# Reading a nanobody's interface with papillomavirus E6

The surface this nanobody covers on protein E6 of Micromys minutus papillomavirus takes in the N-terminal tail, the helix that follows it, and a patch from later in the chain where hydrophobic side chains lie among charged ones. Every structure and every effect on binding described here comes from computation, not experiment.

The target sequence: MPQPTRPYSFMELCREYTLEQLLKFLNVTLDTLMLPCHFCSSFMDLNNKASYLASQLKVIVKDCCFKGACIKCRRKLAFAERQKYQVCVGEADLVEAMVGSHVINLTVRCSECLALLTASEKLDAKCELQTFILVRHMWRTSCRACRTPAIEC

The starting nanobody: QLQLVETGGGLVKPGGSLRLSCVVSGFIDDDSYLAWVRQAPGKELEWVSSIDIGDGSTYYEDSVKGRFTISTDNAKNTLYLQMSSLKPEDTAVYYCARYKLLLYGVYYDHWGQGTQVTVSS

Residues are numbered sequentially along each chain, not by an antibody scheme. Mutations are always in the binder, whose variable loops are CDR1, CDR2 and CDR3. Each candidate is compared with the parent sequence, the best design so far, which changes only when a candidate improves on it.

## Serine in place of Val106

Val106, in CDR3, rests against target Glu16. Can we put serine here without worrying about losing binding? Yes, predicted binding holds steady, and the parent sequence stays.

Ser106 only grazes target Arg6, Cys14 and Glu16, which suggests that the valine's packing contributes little.

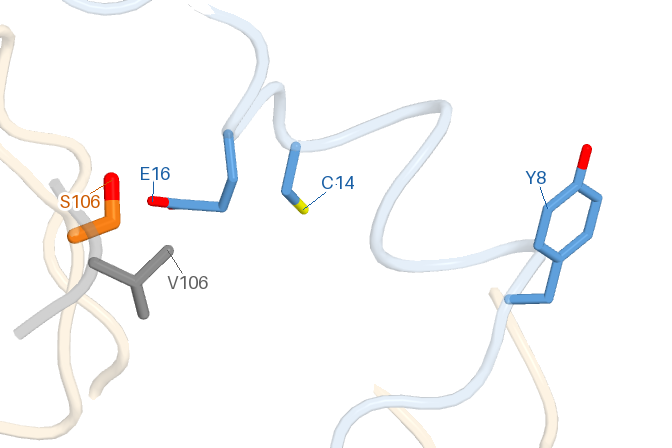
Serine (new, orange) in place of Val106 (old, gray), with target Tyr8, Cys14 and Glu16 in blue. These views use one predicted model apiece and draw its polar contacts as dashes; the text goes by what most predictions agree on, which may be fewer bonds.

## Histidine in place of Ser50

Ser50, in CDR2, has no lasting contact with E6. Is binding better with histidine, or not? Not: it is predicted to be worse.

His50 hydrogen-bonds to target Arg6, but the binder shifts and its Asp52 loses a salt bridge to target Lys62. The ring may need more room than this position offers.

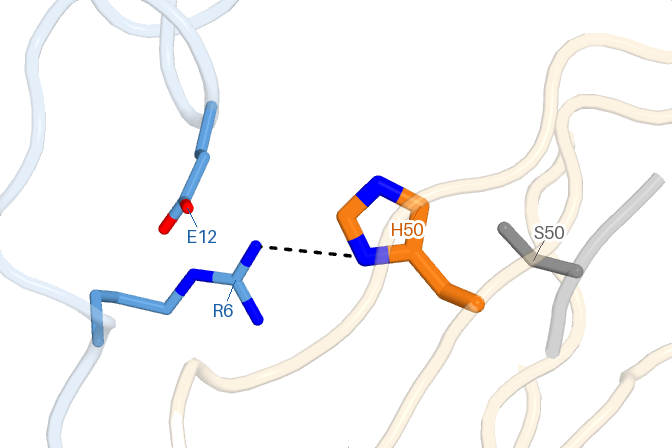
Histidine in place of Ser50, with target Arg6 and Glu12.

## Glutamate in place of Tyr107

Tyr107, in CDR3, lies against target Gln3, Arg136 and His137. Would switching to the glutamate candidate improve our binder? No, the prediction is a lateral move.

Glu107 touches and hydrogen-bonds to target His137, while binder Asp109 loses its salt bridge to target Arg136. Gains and losses plausibly cancel.

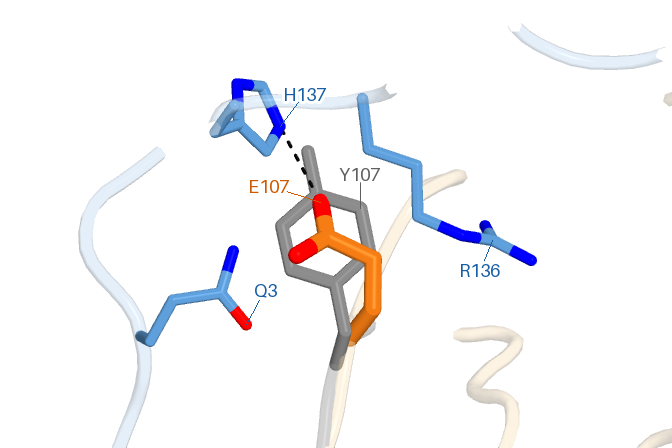
Glutamate in place of Tyr107, with target Gln3, Arg136 and His137.

## Phenylalanine, serine, glutamate and tryptophan in place of Leu101, Val106, Tyr107 and Tyr108

In CDR3, Leu101 brushes target Arg15, Val106 and Tyr107 have the contacts already described, and Tyr108 lies on target Gln3 and Pro4, with a backbone hydrogen bond to Gln3. Would a candidate with all four mutations outcompete the parent sequence? Yes, it is predicted to, and it becomes the new parent sequence.

In a shifted pose, Phe101 meets target Lys58 and Ile60, Ser106 hydrogen-bonds to target Glu16, and Glu107 forms a salt bridge with target Arg136. Binder Trp108, Tyr33 and Ser50 gather on target Phe10. The serine and glutamate are each neutral alone, so the gain may come from the new aromatic rings or from the combination.

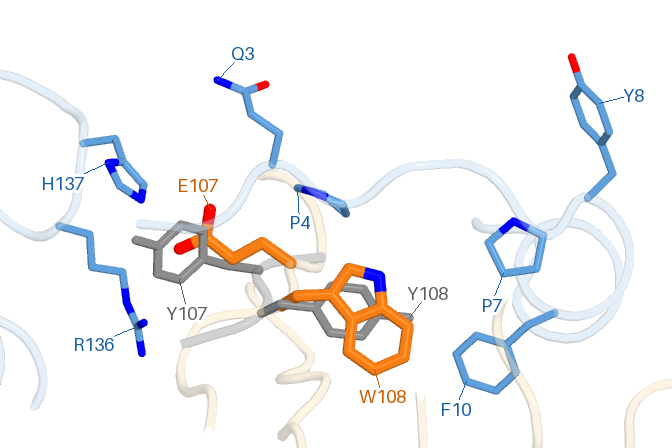
Tryptophan in place of Tyr108 and glutamate in place of Tyr107, with target Gln3, Pro4, Pro7, Tyr8, Phe10, Arg136 and His137.

## Serine in place of Lys100

Lys100, in CDR3, hardly reaches target Arg136. Is serine here likely to harm binding? Yes, predicted binding weakens.

Ser100 is just as marginal a neighbor of that arginine, so local contacts do not explain the result. Binder Tyr33 and Ser50 lose target Phe10, hinting at an indirect effect through loop shape.

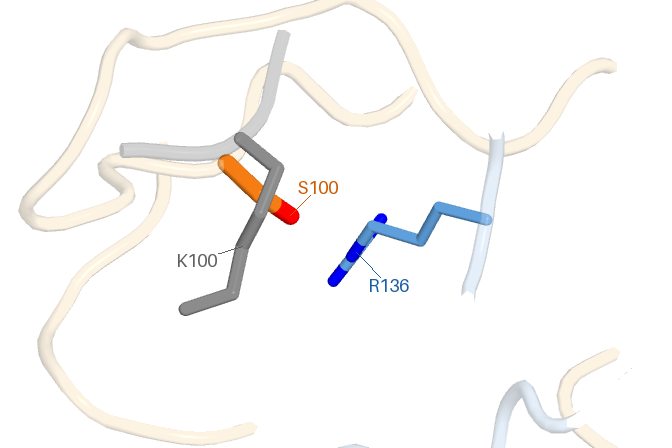
Serine in place of Lys100, with target Arg136.

## Leucine, tryptophan, tyrosine and aspartate in place of Ser50, Tyr59, Leu102 and Leu103

In CDR2, Ser50 touches target Phe10 and Tyr59 touches target Leu13. In CDR3, Leu102 leans on target Arg136, while Leu103 nestles among target Ala69, Leu77 and Leu114 and bonds backbone to backbone with target Lys58. Can we order these mutations without risking binding? No, predicted binding drops sharply.

The binder can no longer be placed reliably, so its new contacts are unknown. A charged aspartate in a hydrophobic site is a reasonable suspect, but any of the four mutations could contribute.

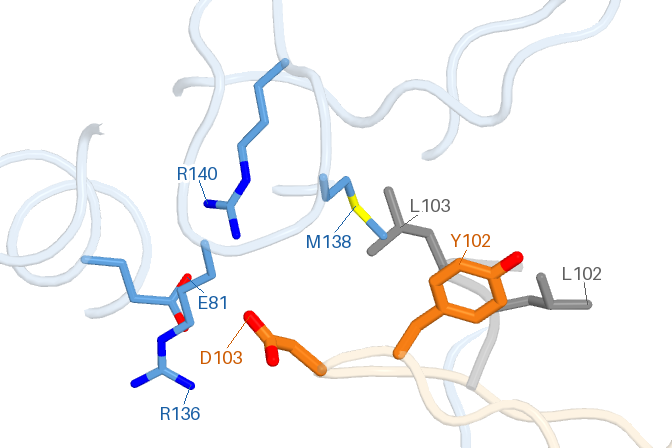
Aspartate in place of Leu103 and tyrosine in place of Leu102, with the old binder laid onto the new pose beside target Glu81, Arg136, Met138 and Arg140.

## Threonine in place of Ser57

Ser57, in CDR2, makes no persistent contact with E6. Is binding better with threonine, or not? Slightly better, by prediction, and the mutation is carried forward.

Thr57 has no regular partner either. Binder Leu45 gains target Pro2 and binder His110 stops packing against target Tyr85, neither of which clearly explains the small gain.

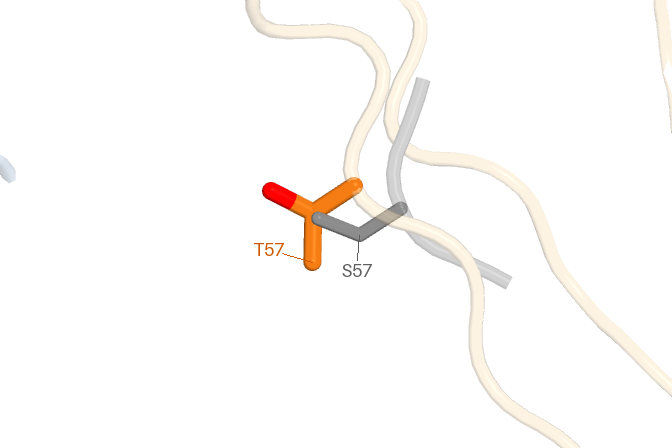
Threonine in place of Ser57, with no target residue close enough to draw.

## Arginine in place of Asp52

Asp52, in CDR2, forms a salt bridge with target Lys62. Would trading the parent sequence for the arginine candidate improve our binder? Yes, it is a predicted improvement, and Arg52 joins the parent sequence.

The arginine finds no stable partner, so the cause is unclear. The benefit may be indirect, since binder Val37 gains target Pro7 and binder Trp108 trades target Pro4 for Arg6. A modelled salt bridge is not always worth keeping.

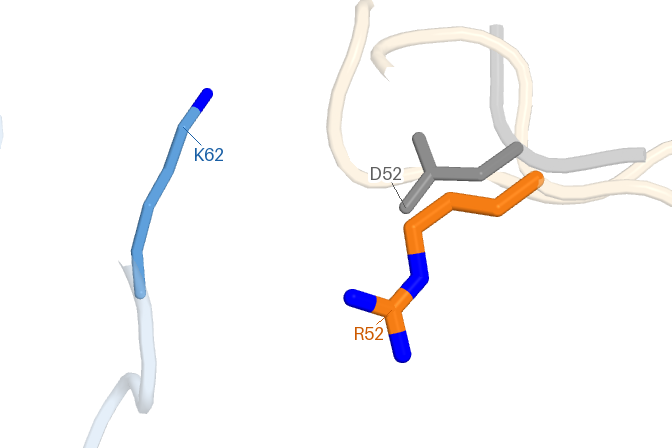
Arginine in place of Asp52, with target Lys62.

## Phenylalanine in place of Arg98

Arg98, in CDR3, hydrogen-bonds to target Tyr85 and sits near the like charge of target Arg136. Would the phenylalanine candidate outcompete the parent sequence? No, it is expected to lose by a wide margin.

Phe98 holds on to nothing in E6, and binder Val37 and Trp47 lose target Pro7. The arginine's hydrogen bond, or its support of the loop, apparently outweighs any repulsion.

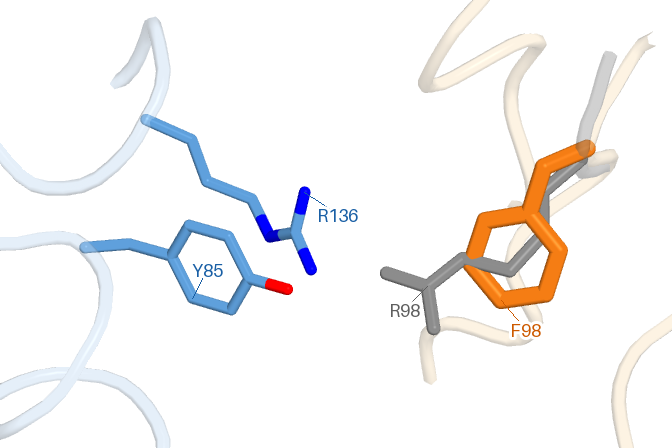
Phenylalanine in place of Arg98, with target Tyr85 and Arg136.

## Arginine in place of Tyr104

Tyr104, in CDR3, hydrogen-bonds to target Glu81 and Arg140 and fits against target Glu81, Arg109, Leu114 and Met138. Is arginine likely to be harmful? Yes, the predicted harm is large.

Arg104 makes a salt bridge with target Glu81 but approaches target Arg136 and Arg140, and the binder moves. This arginine-rich site probably suits a neutral ring better than another positive charge.

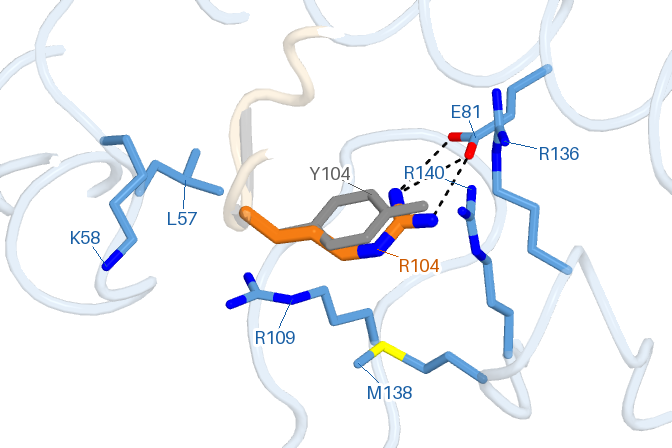
Arginine in place of Tyr104, with target Leu57, Lys58, Glu81, Arg109, Arg136, Met138 and Arg140.

## Arginine in place of Tyr99

Tyr99, in CDR3, covers target Phe10 and Met11. Can we order the arginine candidate without fear of losing binding? No, computed binding falls steeply.

Arg99 forms salt bridges with target Glu12 and Glu16, but the pose changes and binder Tyr33 also leaves target Phe10. Ion pairs seem a poor substitute for covering this hydrophobic patch.

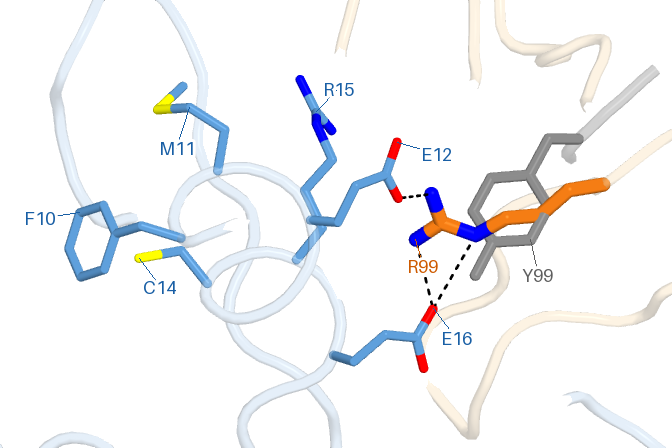
Arginine in place of Tyr99, with target Phe10, Met11, Glu12, Cys14, Arg15 and Glu16.

## Serine, phenylalanine, alanine and tyrosine in place of Tyr33, Tyr99, Lys100 and Trp108

Tyr33 of CDR1 shares target Phe10 with Tyr99 and Trp108 of CDR3, while Lys100 skims target Arg136. Is binding better after these mutations, or not? Not: it is predicted to be far worse.

The binder repositions, Phe99 touches target Cys14, Ala100 remains marginal, and Ser33 and Tyr108 have no consistent partners. Dismantling the cluster around target Phe10 is a likely cause, though no single mutation can be blamed.

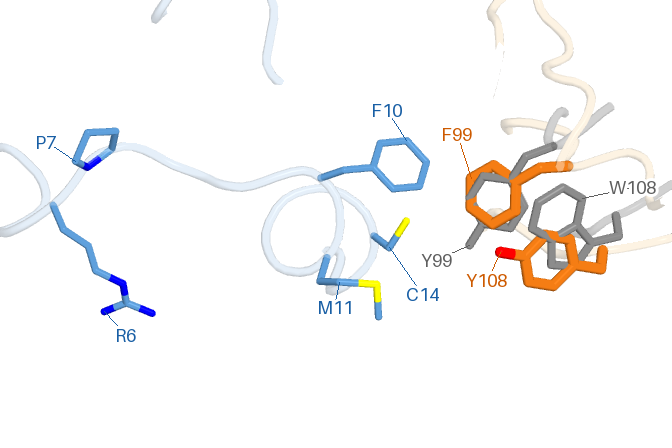
Tyrosine in place of Trp108 and phenylalanine in place of Tyr99, with target Arg6, Pro7, Phe10, Met11 and Cys14.

## Phenylalanine, tryptophan, glutamate and tryptophan in place of Asp31, Tyr59, Asp109 and His110

Asp31 of CDR1 hydrogen-bonds to target His38, and Tyr59 of CDR2 now touches target Phe10. In CDR3, Asp109 has a salt bridge to target Arg136, and His110 a hydrogen bond to target Tyr85. Would adopting this candidate improve our binder? No, it is a large predicted setback.

Phe31 reaches target Phe39 and Ile60, Trp59 meets target Leu13, and Trp110 lies on target Pro4 and Pro7, while Glu109 goes unpaired. The added packing seemingly cannot repay the lost polar bonds, although the mutations' shares are unknown.

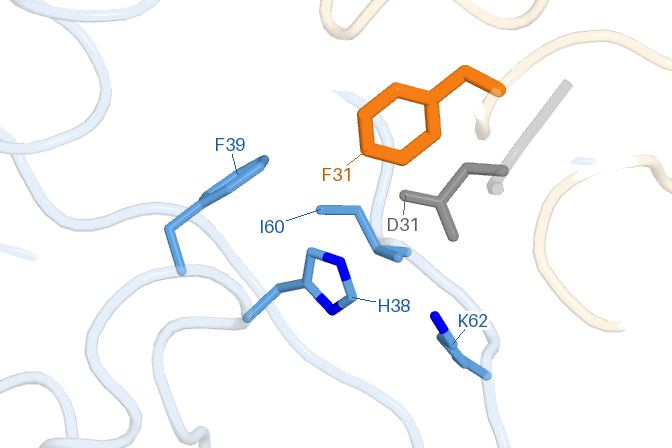
Phenylalanine in place of Asp31, with target His38, Phe39, Ile60 and Lys62.

## Glutamate in place of Trp108

Trp108, in CDR3, spans target Arg6, Pro7 and Phe10. Would the glutamate candidate outcompete the parent sequence? No, it is predicted to lose badly.

No trustworthy arrangement of the complex emerges. Presumably a smaller, charged side chain cannot replace a broad ring against proline and phenylalanine.

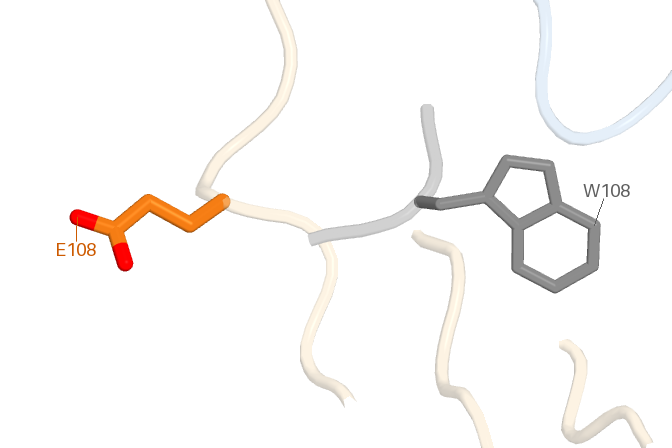
Glutamate in place of Trp108, with the old binder laid onto the new pose and no target residue near enough to draw.

## Tryptophan in place of Ser106

Ser106, in CDR3, hydrogen-bonds to target Glu16 through its backbone and side chain. Is tryptophan likely to hurt? Yes, modelled binding suffers greatly.

Trp106 touches target Arg6, Phe10, Met11 and Glu16, but binder Asp31 loses target His38 and binder Val37 loses target Pro7. Since valine and serine fare alike in the starting design, bulk is a likelier problem than the missing hydroxyl.

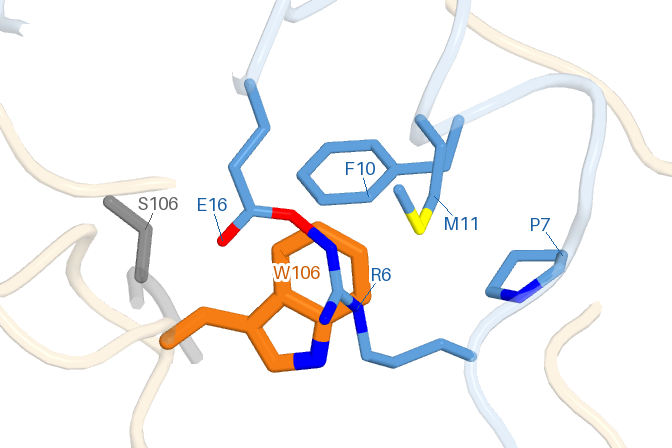
Tryptophan in place of Ser106, with target Arg6, Pro7, Phe10, Met11 and Glu16.

## Methionine in place of Tyr59

Tyr59, in CDR2, rests on target Phe10. Can we order methionine without worrying about binding? Yes, binding is expected to hold steady, and the parent sequence stays.

Met59 touches target Phe10 and Leu13, so a flexible hydrophobic side chain appears able to do the ring's job.

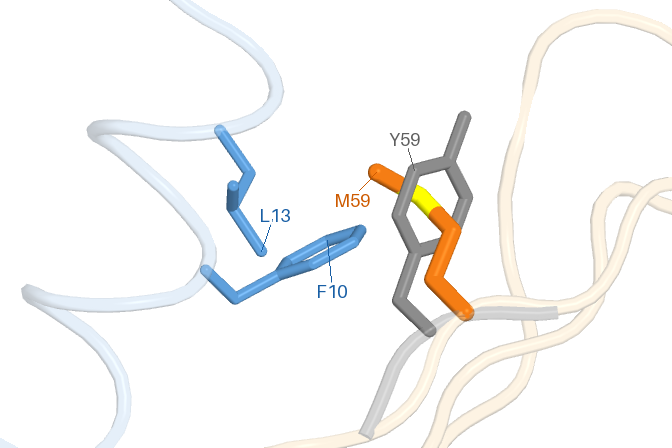
Methionine in place of Tyr59, with target Phe10 and Leu13.

## What E6 wants from a binder

The best design carries Arg52, Thr57, Phe101, Ser106, Glu107 and Trp108. It is predicted to bind far better than the start, with a confidently modelled interface.

Its sequence: QLQLVETGGGLVKPGGSLRLSCVVSGFIDDDSYLAWVRQAPGKELEWVSSIRIGDGTTYYEDSVKGRFTISTDNAKNTLYLQMSSLKPEDTAVYYCARYKFLLYGSEWDHWGQGTQVTVSS

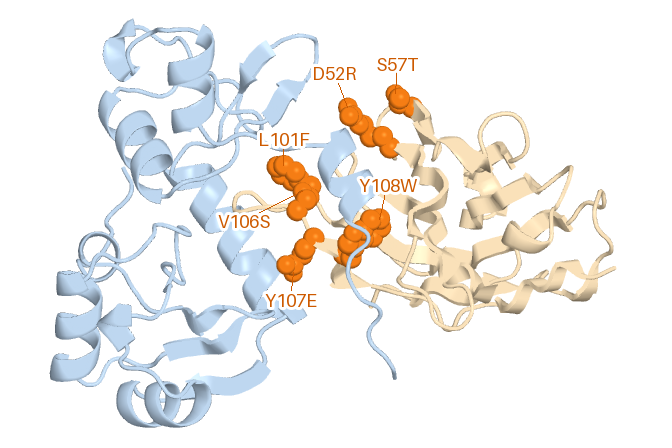
The final complex, with the target pale blue, the binder pale orange and the side chains that differ from the start as orange spheres.

The predictions favor aromatic cover around target Pro7, Phe10 and Met11, especially from binder Tyr99 and Trp108, with Tyr33 and framework Trp47 alongside. They also favor binder Tyr104, a neutral hydrogen-bonding ring, between target Glu81 and Arg140. Binder Phe101 and Leu103 supply hydrophobic contacts near target Ile60 and Ala69, though neither is tested alone.

Among the binder's polar positions, the predictions favor keeping Arg98, which bonds to target Tyr85, and Lys100, and less certainly Asp31, Asp109 and His110. They prefer arginine at 52 and, slightly, threonine at 57, without direct contacts to explain why. Binder position 59 accepts tyrosine or methionine, and 107 tyrosine or glutamate.

The changes they discourage are bulky rings at binder positions 50 and 106, and charged replacements for the aromatics at 99, 104 and 108, even where a new salt bridge forms.